The target is a MarR family transcriptional regulator. Its binding site spreads across helices, short stretches of strand and loops, combining nonpolar patches with charged side chains.

Target sequence: MKPQDIVVLAKLIVTGDEDYTQMVLSETLHLSQSEISNSLARSVYSGLLINNGKQVNRQPFFDFIQFGLRVVFPQKPGPIVRGIPTAHSAPPLVDSILGASTYVWPYAKGRARGESIAPLYPTVPKATLLNGEFYEMLALIDAVRVGRNREKNLALEHLEKRIL

The starting design is a 77-residue minibinder with three helices: MSYLDEMKELFEKRAKKFNKKKRKELEAIAKKLLSKVEKLAEKYGDSEEDMKEYLRVKLKIQREAERAFREIAKREQ

The predicted pose of the binder on its target:
Amino acid sequence: MKPQDIVVLAKLIVTGDEDYTQMVLSETLHLSQSEISNSLARSVYSGLLINNGKQVNRQPFFDFIQFGLRVVFPQKPGPIVRGIPTAHSAPPLVDSILGASTYVWPYAKGRARGESIAPLYPTVPKATLLNGEFYEMLALIDAVRVGRNREKNLALEHLEKRIL
Amino acid sequence: MSYLDEMKELFEKRAKKFNKKKRKELEAIAKKLLSKVEKLAEKYGDSEEDMKEYLRVKLKIQREAERAFREIAKREQ
Repeated sequence: MKPQDIVVLAKLIVTGDEDYTQMVLSETLHLSQSEISNSLARSVYSGLLINNGKQVNRQPFFDFIQFGLRVVFPQKPGPIVRGIPTAHSAPPLVDSILGASTYVWPYAKGRARGESIAPLYPTVPKATLLNGEFYEMLALIDAVRVGRNREKNLALEHLEKRIL
Repeated sequence: MSYLDEMKELFEKRAKKFNKKKRKELEAIAKKLLSKVEKLAEKYGDSEEDMKEYLRVKLKIQREAERAFREIAKREQ
């Protein structure tokens, strides 16, 4: 498993029943078609994609986010930079979490300033610009990855409803 | 390139994959979205509370635009 595999699986969940070609995934996620193909193949092999790679195996994917994500892809907050809010600093959690420092994906054109969180993959900030549902999904995943127990637990409640 | 210019470029790339009729409809959706986001960015400042409300409203606008985009993209004509 590579970190972009989580991004691809999250995109497939957000897209739902729409027909996605590997070319559309490549263009919207800003990954090469070769990397999309390899990512899908890794997820088929591991059982995270089923039904000939057309369907996310939702329970195992959620279980990985809940129990594996932080250990396999750890991230600590870095220096204050300009960027796009993520984790508890993004919707929907931003409405529930008070008094916490702002976390951002580094992005020179971003409006917010906060402690830098390296995204799961470098193209994530750009890949979320046009799709608010996808933005919220990846921010919730980051809250599990980098959040404290309160942020993580609230994020898992939201992710359970969106993934399962 | 500004945030809005980057959004515009990405929408244009997506729209080019469709026939002329769908492309015009998708570009109209993008124009409305970009206009709304631009007005929203002018309304809110850089305070923490303004940024929270800006993001909340922007995401609602983007969800509406994405739903409209999906409806047109799924149409056979």

Binder helix 1 lies against target L129 and L130, the loop after helix 2 holds target R111, and helix 3 runs past target P85, P91, V94 and the helix bearing G132 to E136. Every structure and outcome here is a computed prediction, with no binding measurement behind it.

Trial 1 makes the substitution M51Q in helix 3. The binder's predicted hold on the target is neither tighter nor looser. Methionine rests against target R111 and A112, whereas glutamine only grazes A112. Binder G45 and D46 lose their bonds to R111, while binder L55 picks up target Y135, which may compensate. M51 stays.

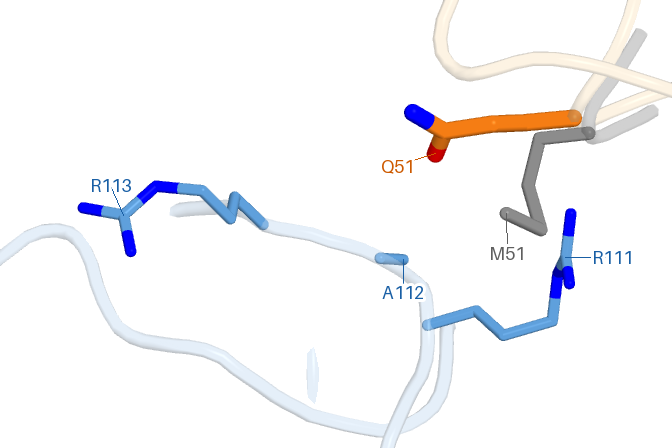
M51Q beside target R111, A112 and R113, with the old side chain in gray, the new one in orange and target residues in blue. Only one of the repeated predictions is pictured each time, with dashes for its possible hydrogen bonds; the text follows the consensus of the predictions, so the two can differ.

In trial 2, with L55Q present, predicted binding appears diminished. This helix 3 leucine sits against the rings of target P85 and P91. The glutamine variant cannot be placed reliably on the target, so its contacts are unknown, but a polar amide plausibly makes a poor partner for two prolines. L55 is kept.

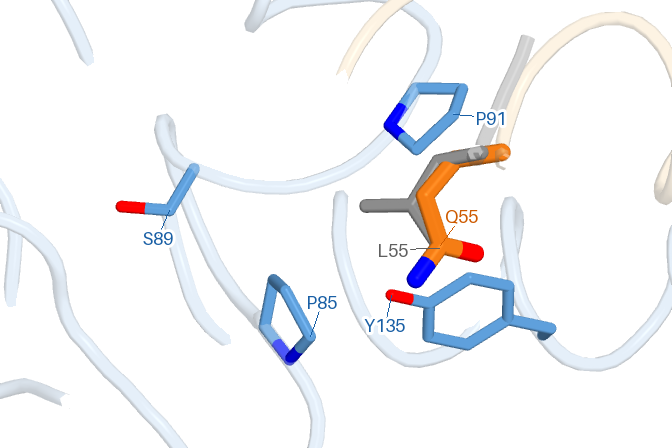
L55Q with target P85, S89, P91 and Y135.

The G45Y mutant of trial 3 looks like a step backward in predicted binding. In the binder's loop, G45 makes a backbone hydrogen bond to target R111; with tyrosine, no dependable binding arrangement emerges. The turn may need glycine's backbone freedom or lack room for a ring. Glycine remains.

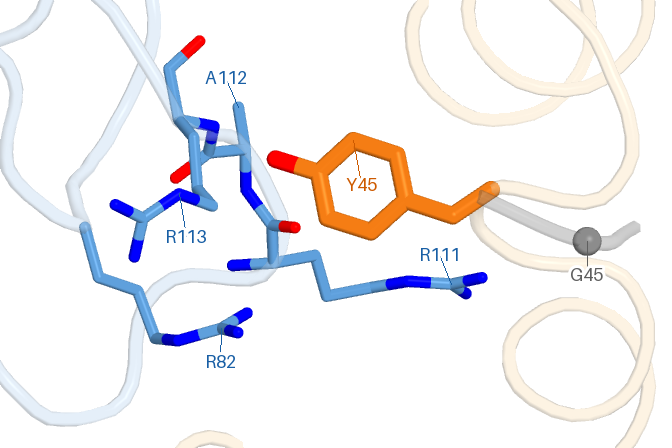
G45Y laid onto the earlier design's pose, near target R82, R111, A112 and R113.

In trial 4, the predicted effect of R56K on binding, judged against the running best, is an improvement. Arginine on helix 3 forms a salt bridge with target D95. Lysine preserves that bridge and also settles against target V94 and D95, suggesting that its slimmer chain fits this surface more closely while supplying the same charge. R56K is carried forward.

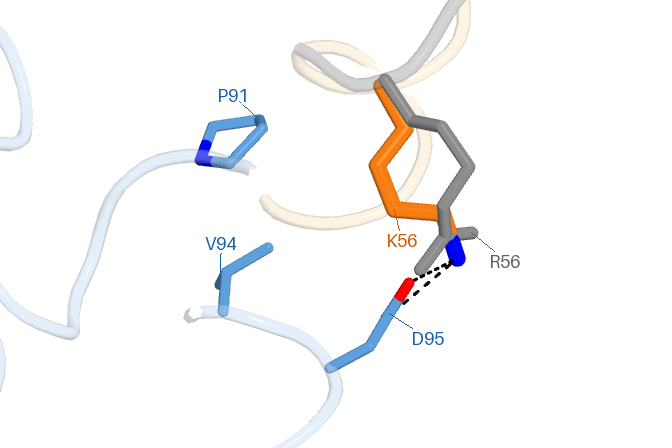
R56K with target P91, V94 and D95.

Due to L59V in trial 5, the modelled interaction is greatly reinforced. In the running best, this helix 3 leucine contacts target P91, Y135 and E136. Valine keeps all three and adds target G132, which binder Q62 now touches too. Glycine leaves the target's backbone exposed, and the shorter valine may let the two helices nestle together there. L59V joins R56K in the running best.

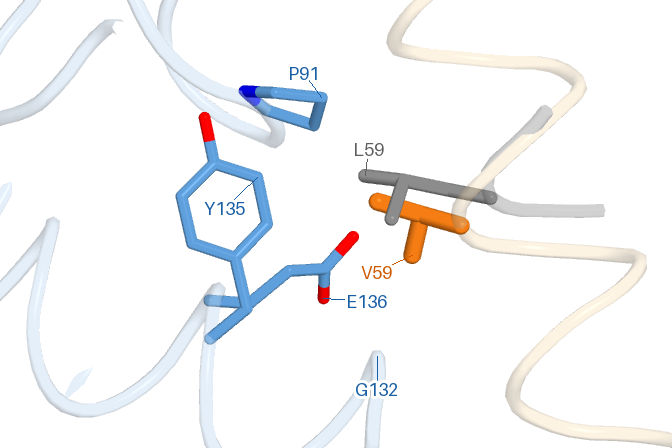
L59V with target P91, G132, Y135 and E136.

The change in trial 6 is K52F, and the predicted hold on the target is much looser. Lysine on helix 3 lies against target V94; phenylalanine reaches P85 and T102 as well. Over on helix 1, however, binder Y3 and E6 move from target L129 to L130, and E6 loses its hydrogen bond to target Y107. The ring may gain its local contacts by pulling the rest of the binder out of position. K52 stays.

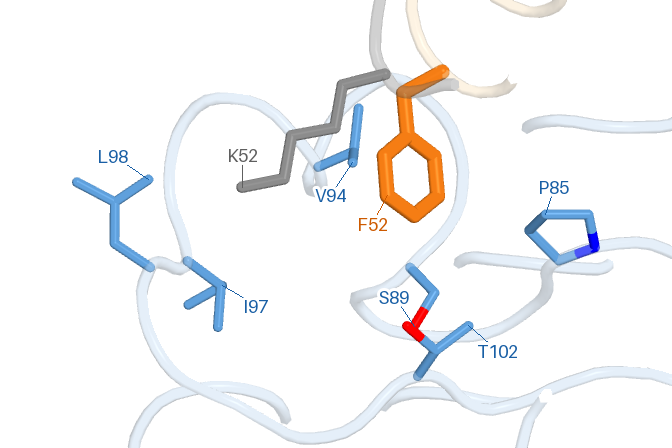
K52F among target P85, S89, V94, I97, L98 and T102.

In the presence of F11E, in trial 7, computed binding appears sharply diminished. F11 joins its helix 1 neighbours M7 and L10 in covering target L130. The variant has no trustworthy placement from which to read contacts, but putting a carboxylate into that nonpolar cluster is likely to be costly. F11 is retained.

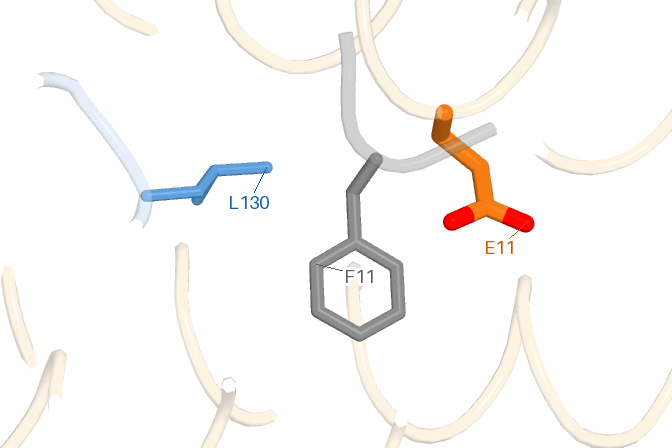
F11E beside target L130.

The Y3E mutant of trial 8 looks like an improvement in predicted binding. Near the start of helix 1, tyrosine contacts target L129, while glutamate contacts both L129 and Y107. Binder E6 also comes to rest on Y107 and binder R70 on target T15, although binder Q62 leaves target G132. A flexible acid may fit this edge more easily than a ring, perhaps helped by the positive charge of target K109 nearby. The running best becomes Y3E/R56K/L59V.

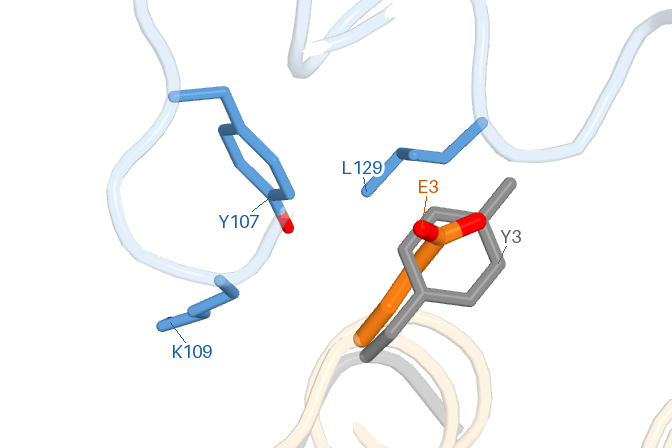
Y3E with target Y107, K109 and L129.

For trial 9, the effect of K17N on predicted binding is neutral relative to the running best. The helix 1 lysine lies against target E27 and forms a salt bridge with it; asparagine offers a hydrogen bond instead. Either polar partner seems to serve, and K17 is left in place.

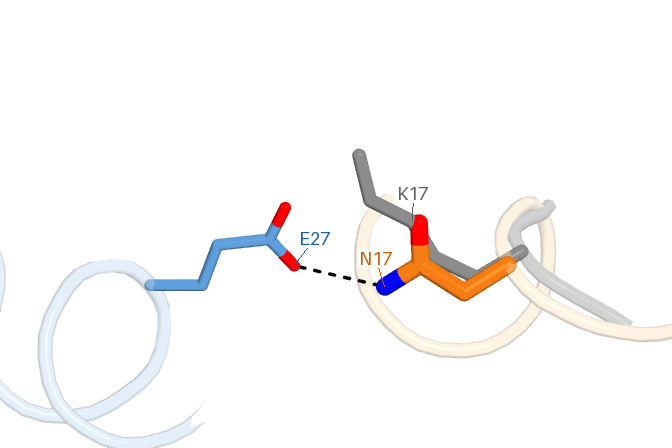
K17N beside target E27.

With L40A in trial 10, the modelled interaction is undisturbed. Neither leucine nor alanine at this helix 2 position makes lasting contact with the target, which probably explains why trimming the side chain matters so little. The substitution is not kept.

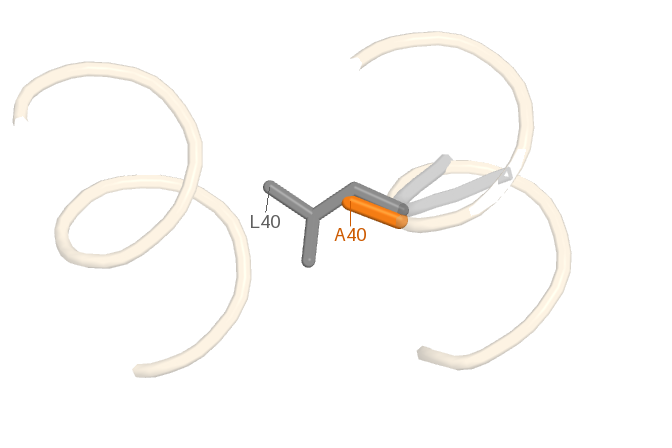
L40A, with no target residue close enough to draw.

Trial 11 brings in E12N, and the expected hold is neither tighter nor looser. Although it follows F11 on helix 1, position 12 has no consistent target partner as either an acid or an amide. Its charge seems dispensable, and the running best is unchanged.

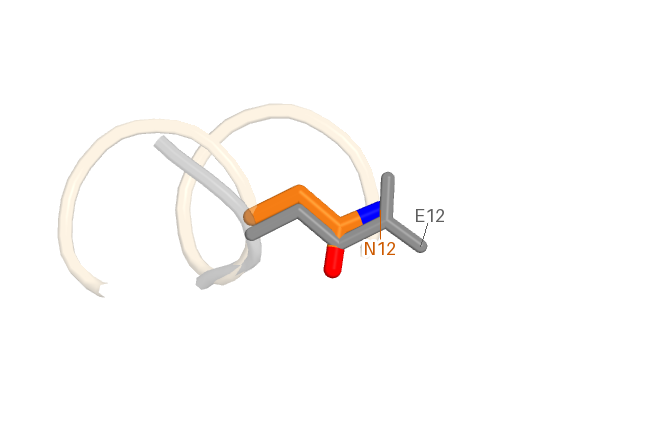
E12N, with no target residue within drawing range.

With V59F present in trial 12, predicted binding appears greatly diminished. Valine touches target P91, G132, Y135 and E136; phenylalanine gives up P91 and Y135 and takes on E133. Binder E3 and E6 also stop resting on target Y107, and binder K56 on target V94. Such scattered losses suggest that the large ring props the interface apart. V59 stays.

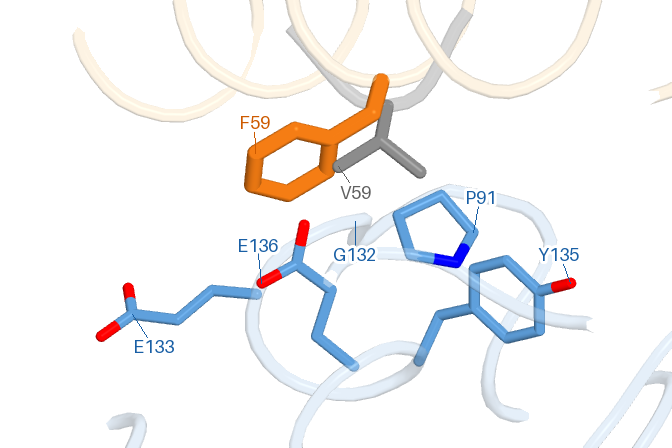
V59F with target P91, G132, E133, Y135 and E136.

Honestly, the L10W mutant of trial 13 looks like a long step backward in the predictions. Leucine on helix 1 fits against target K126, L129 and L130. Tryptophan keeps K126 and L130 and reaches target H30, but loses L129, while binder E3 parts from target Y107. The indole is probably too bulky to sit as leucine does, and L10 is kept.

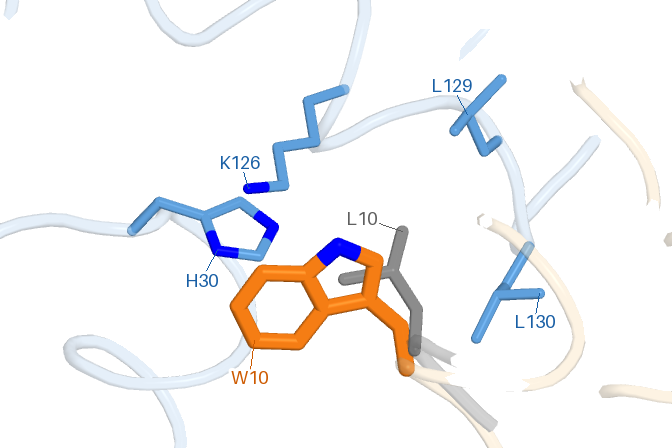
L10W with target H30, K126, L129 and L130.

In trial 14, the computed effect of S2T on binding is neutral. Both serine and threonine, just ahead of helix 1, merely brush target K109, so the extra methyl group apparently finds little to do. S2 remains.

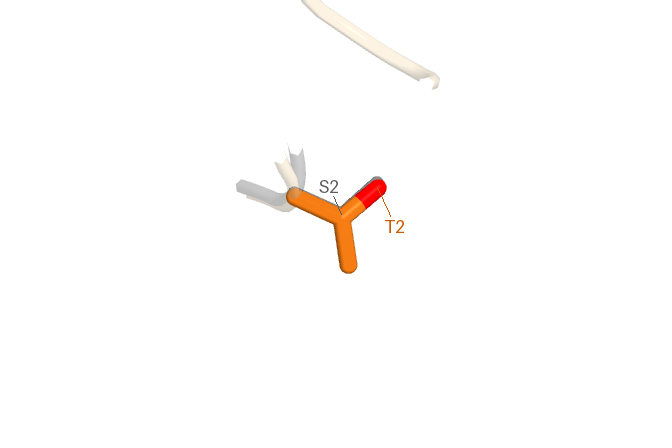
S2T, shown without target residues because none is near enough to draw.

Under A41E in trial 15, the predicted interaction is undisturbed. The helix 2 alanine hydrogen-bonds to target R111 through its backbone. Glutamate lies against R111 instead, and binder D46 loses its salt bridge to that arginine. The added acid seems to rearrange the contacts without a net benefit, so A41 stays.

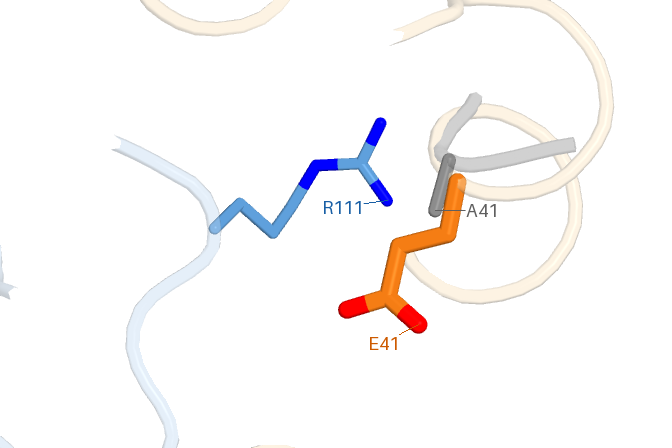
A41E beside target R111.

Trial 16 changes helix 3 by L55I, leaving the predicted hold about as tight as before. Leucine contacts target P85 and P91, and isoleucine contacts P91 and Y135. Set beside L55Q, this suggests that nonpolar character matters more here than the exact branching. L55 is retained.

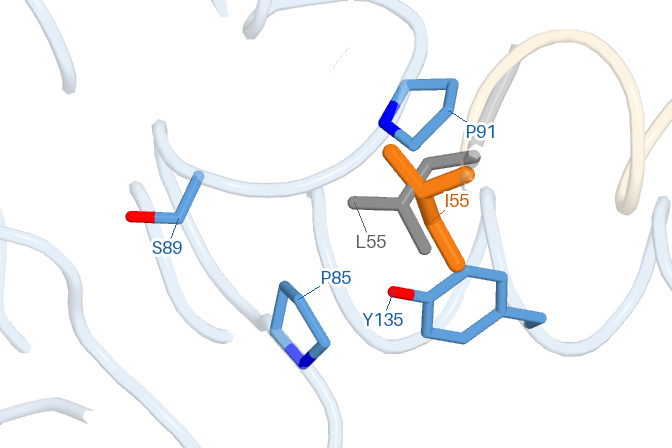
L55I with target P85, S89, P91 and Y135.

In the presence of V59Q, in trial 17, modelled binding appears much weaker. Glutamine hydrogen-bonds to target E136 and the backbone of G132, but loses valine's contacts with target P91 and Y135. The new bonds probably cannot repay the lost nonpolar packing and the cost of taking an amide out of water. Valine stays.

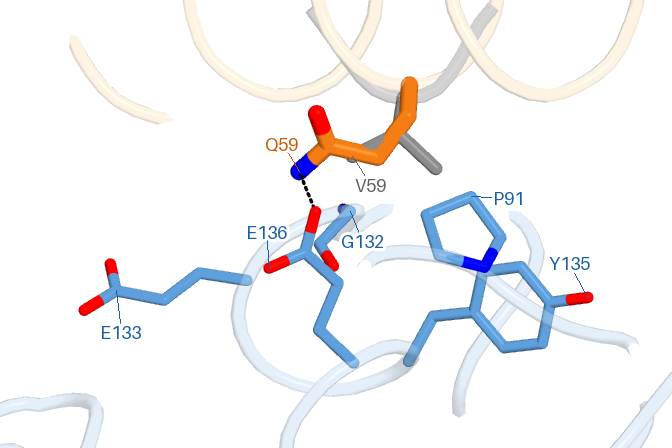
V59Q with target P91, G132, E133, Y135 and E136.

The V59A mutant of trial 18 looks like a step backward in predicted binding. Alanine only skims target P91, G132 and E136 and no longer reaches Y135. A lone methyl group seems to underfill the space that valine occupies, and the substitution is dropped.

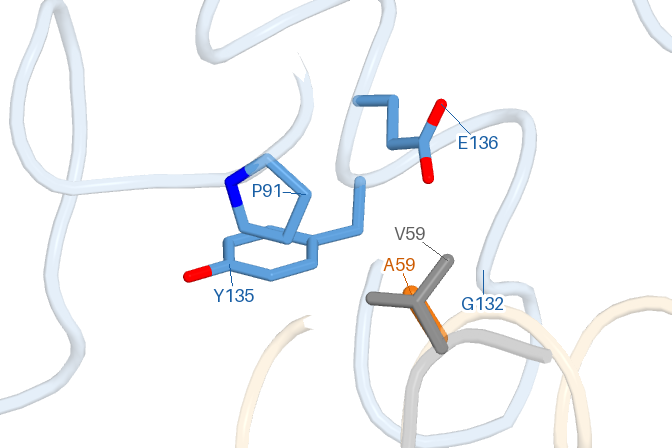
V59A with target P91, G132, Y135 and E136.

The best design overall is Y3E/R56K/L59V, which has a confidently modelled interface and is predicted to bind far better than the start.

Final sequence: MSELDEMKELFEKRAKKFNKKKRKELEAIAKKLLSKVEKLAEKYGDSEEDMKEYLKVKVKIQREAERAFREIAKREQ

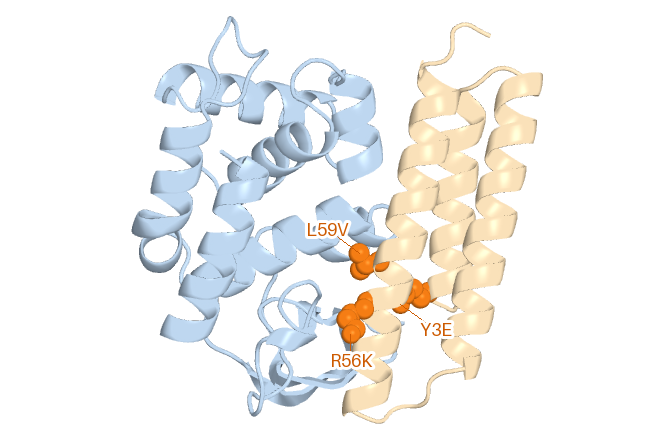
The whole final complex, with the target in pale blue, the binder in pale orange and the side chains that differ from the start as orange spheres.

Against this target, the predictions favor nonpolar side chains of closely matched size at the centre of the interface. Binder position 59, facing target P91, G132, Y135 and E136, does best with valine: alanine appears too small, leucine and phenylalanine too large, and glutamine too long and polar. Binder position 55 accepts leucine or isoleucine against target P91. On helix 1, the predictions favor keeping L10 and F11 over the nonpolar patch around target L130.

Around that centre, they favor lysine at binder position 56 for target V94 and D95, glutamate at position 3 beside target Y107 and L129, and glycine at position 45 in the loop that holds target R111. Binder positions 2, 12, 17, 40, 41 and 51 tolerate the substitutions tried without predicted gain. The changes to avoid are aromatic bulk at binder positions 10, 45, 52 and 59, and polar or charged groups at 11, 55 and 59, even where the new side chain adds contacts of its own.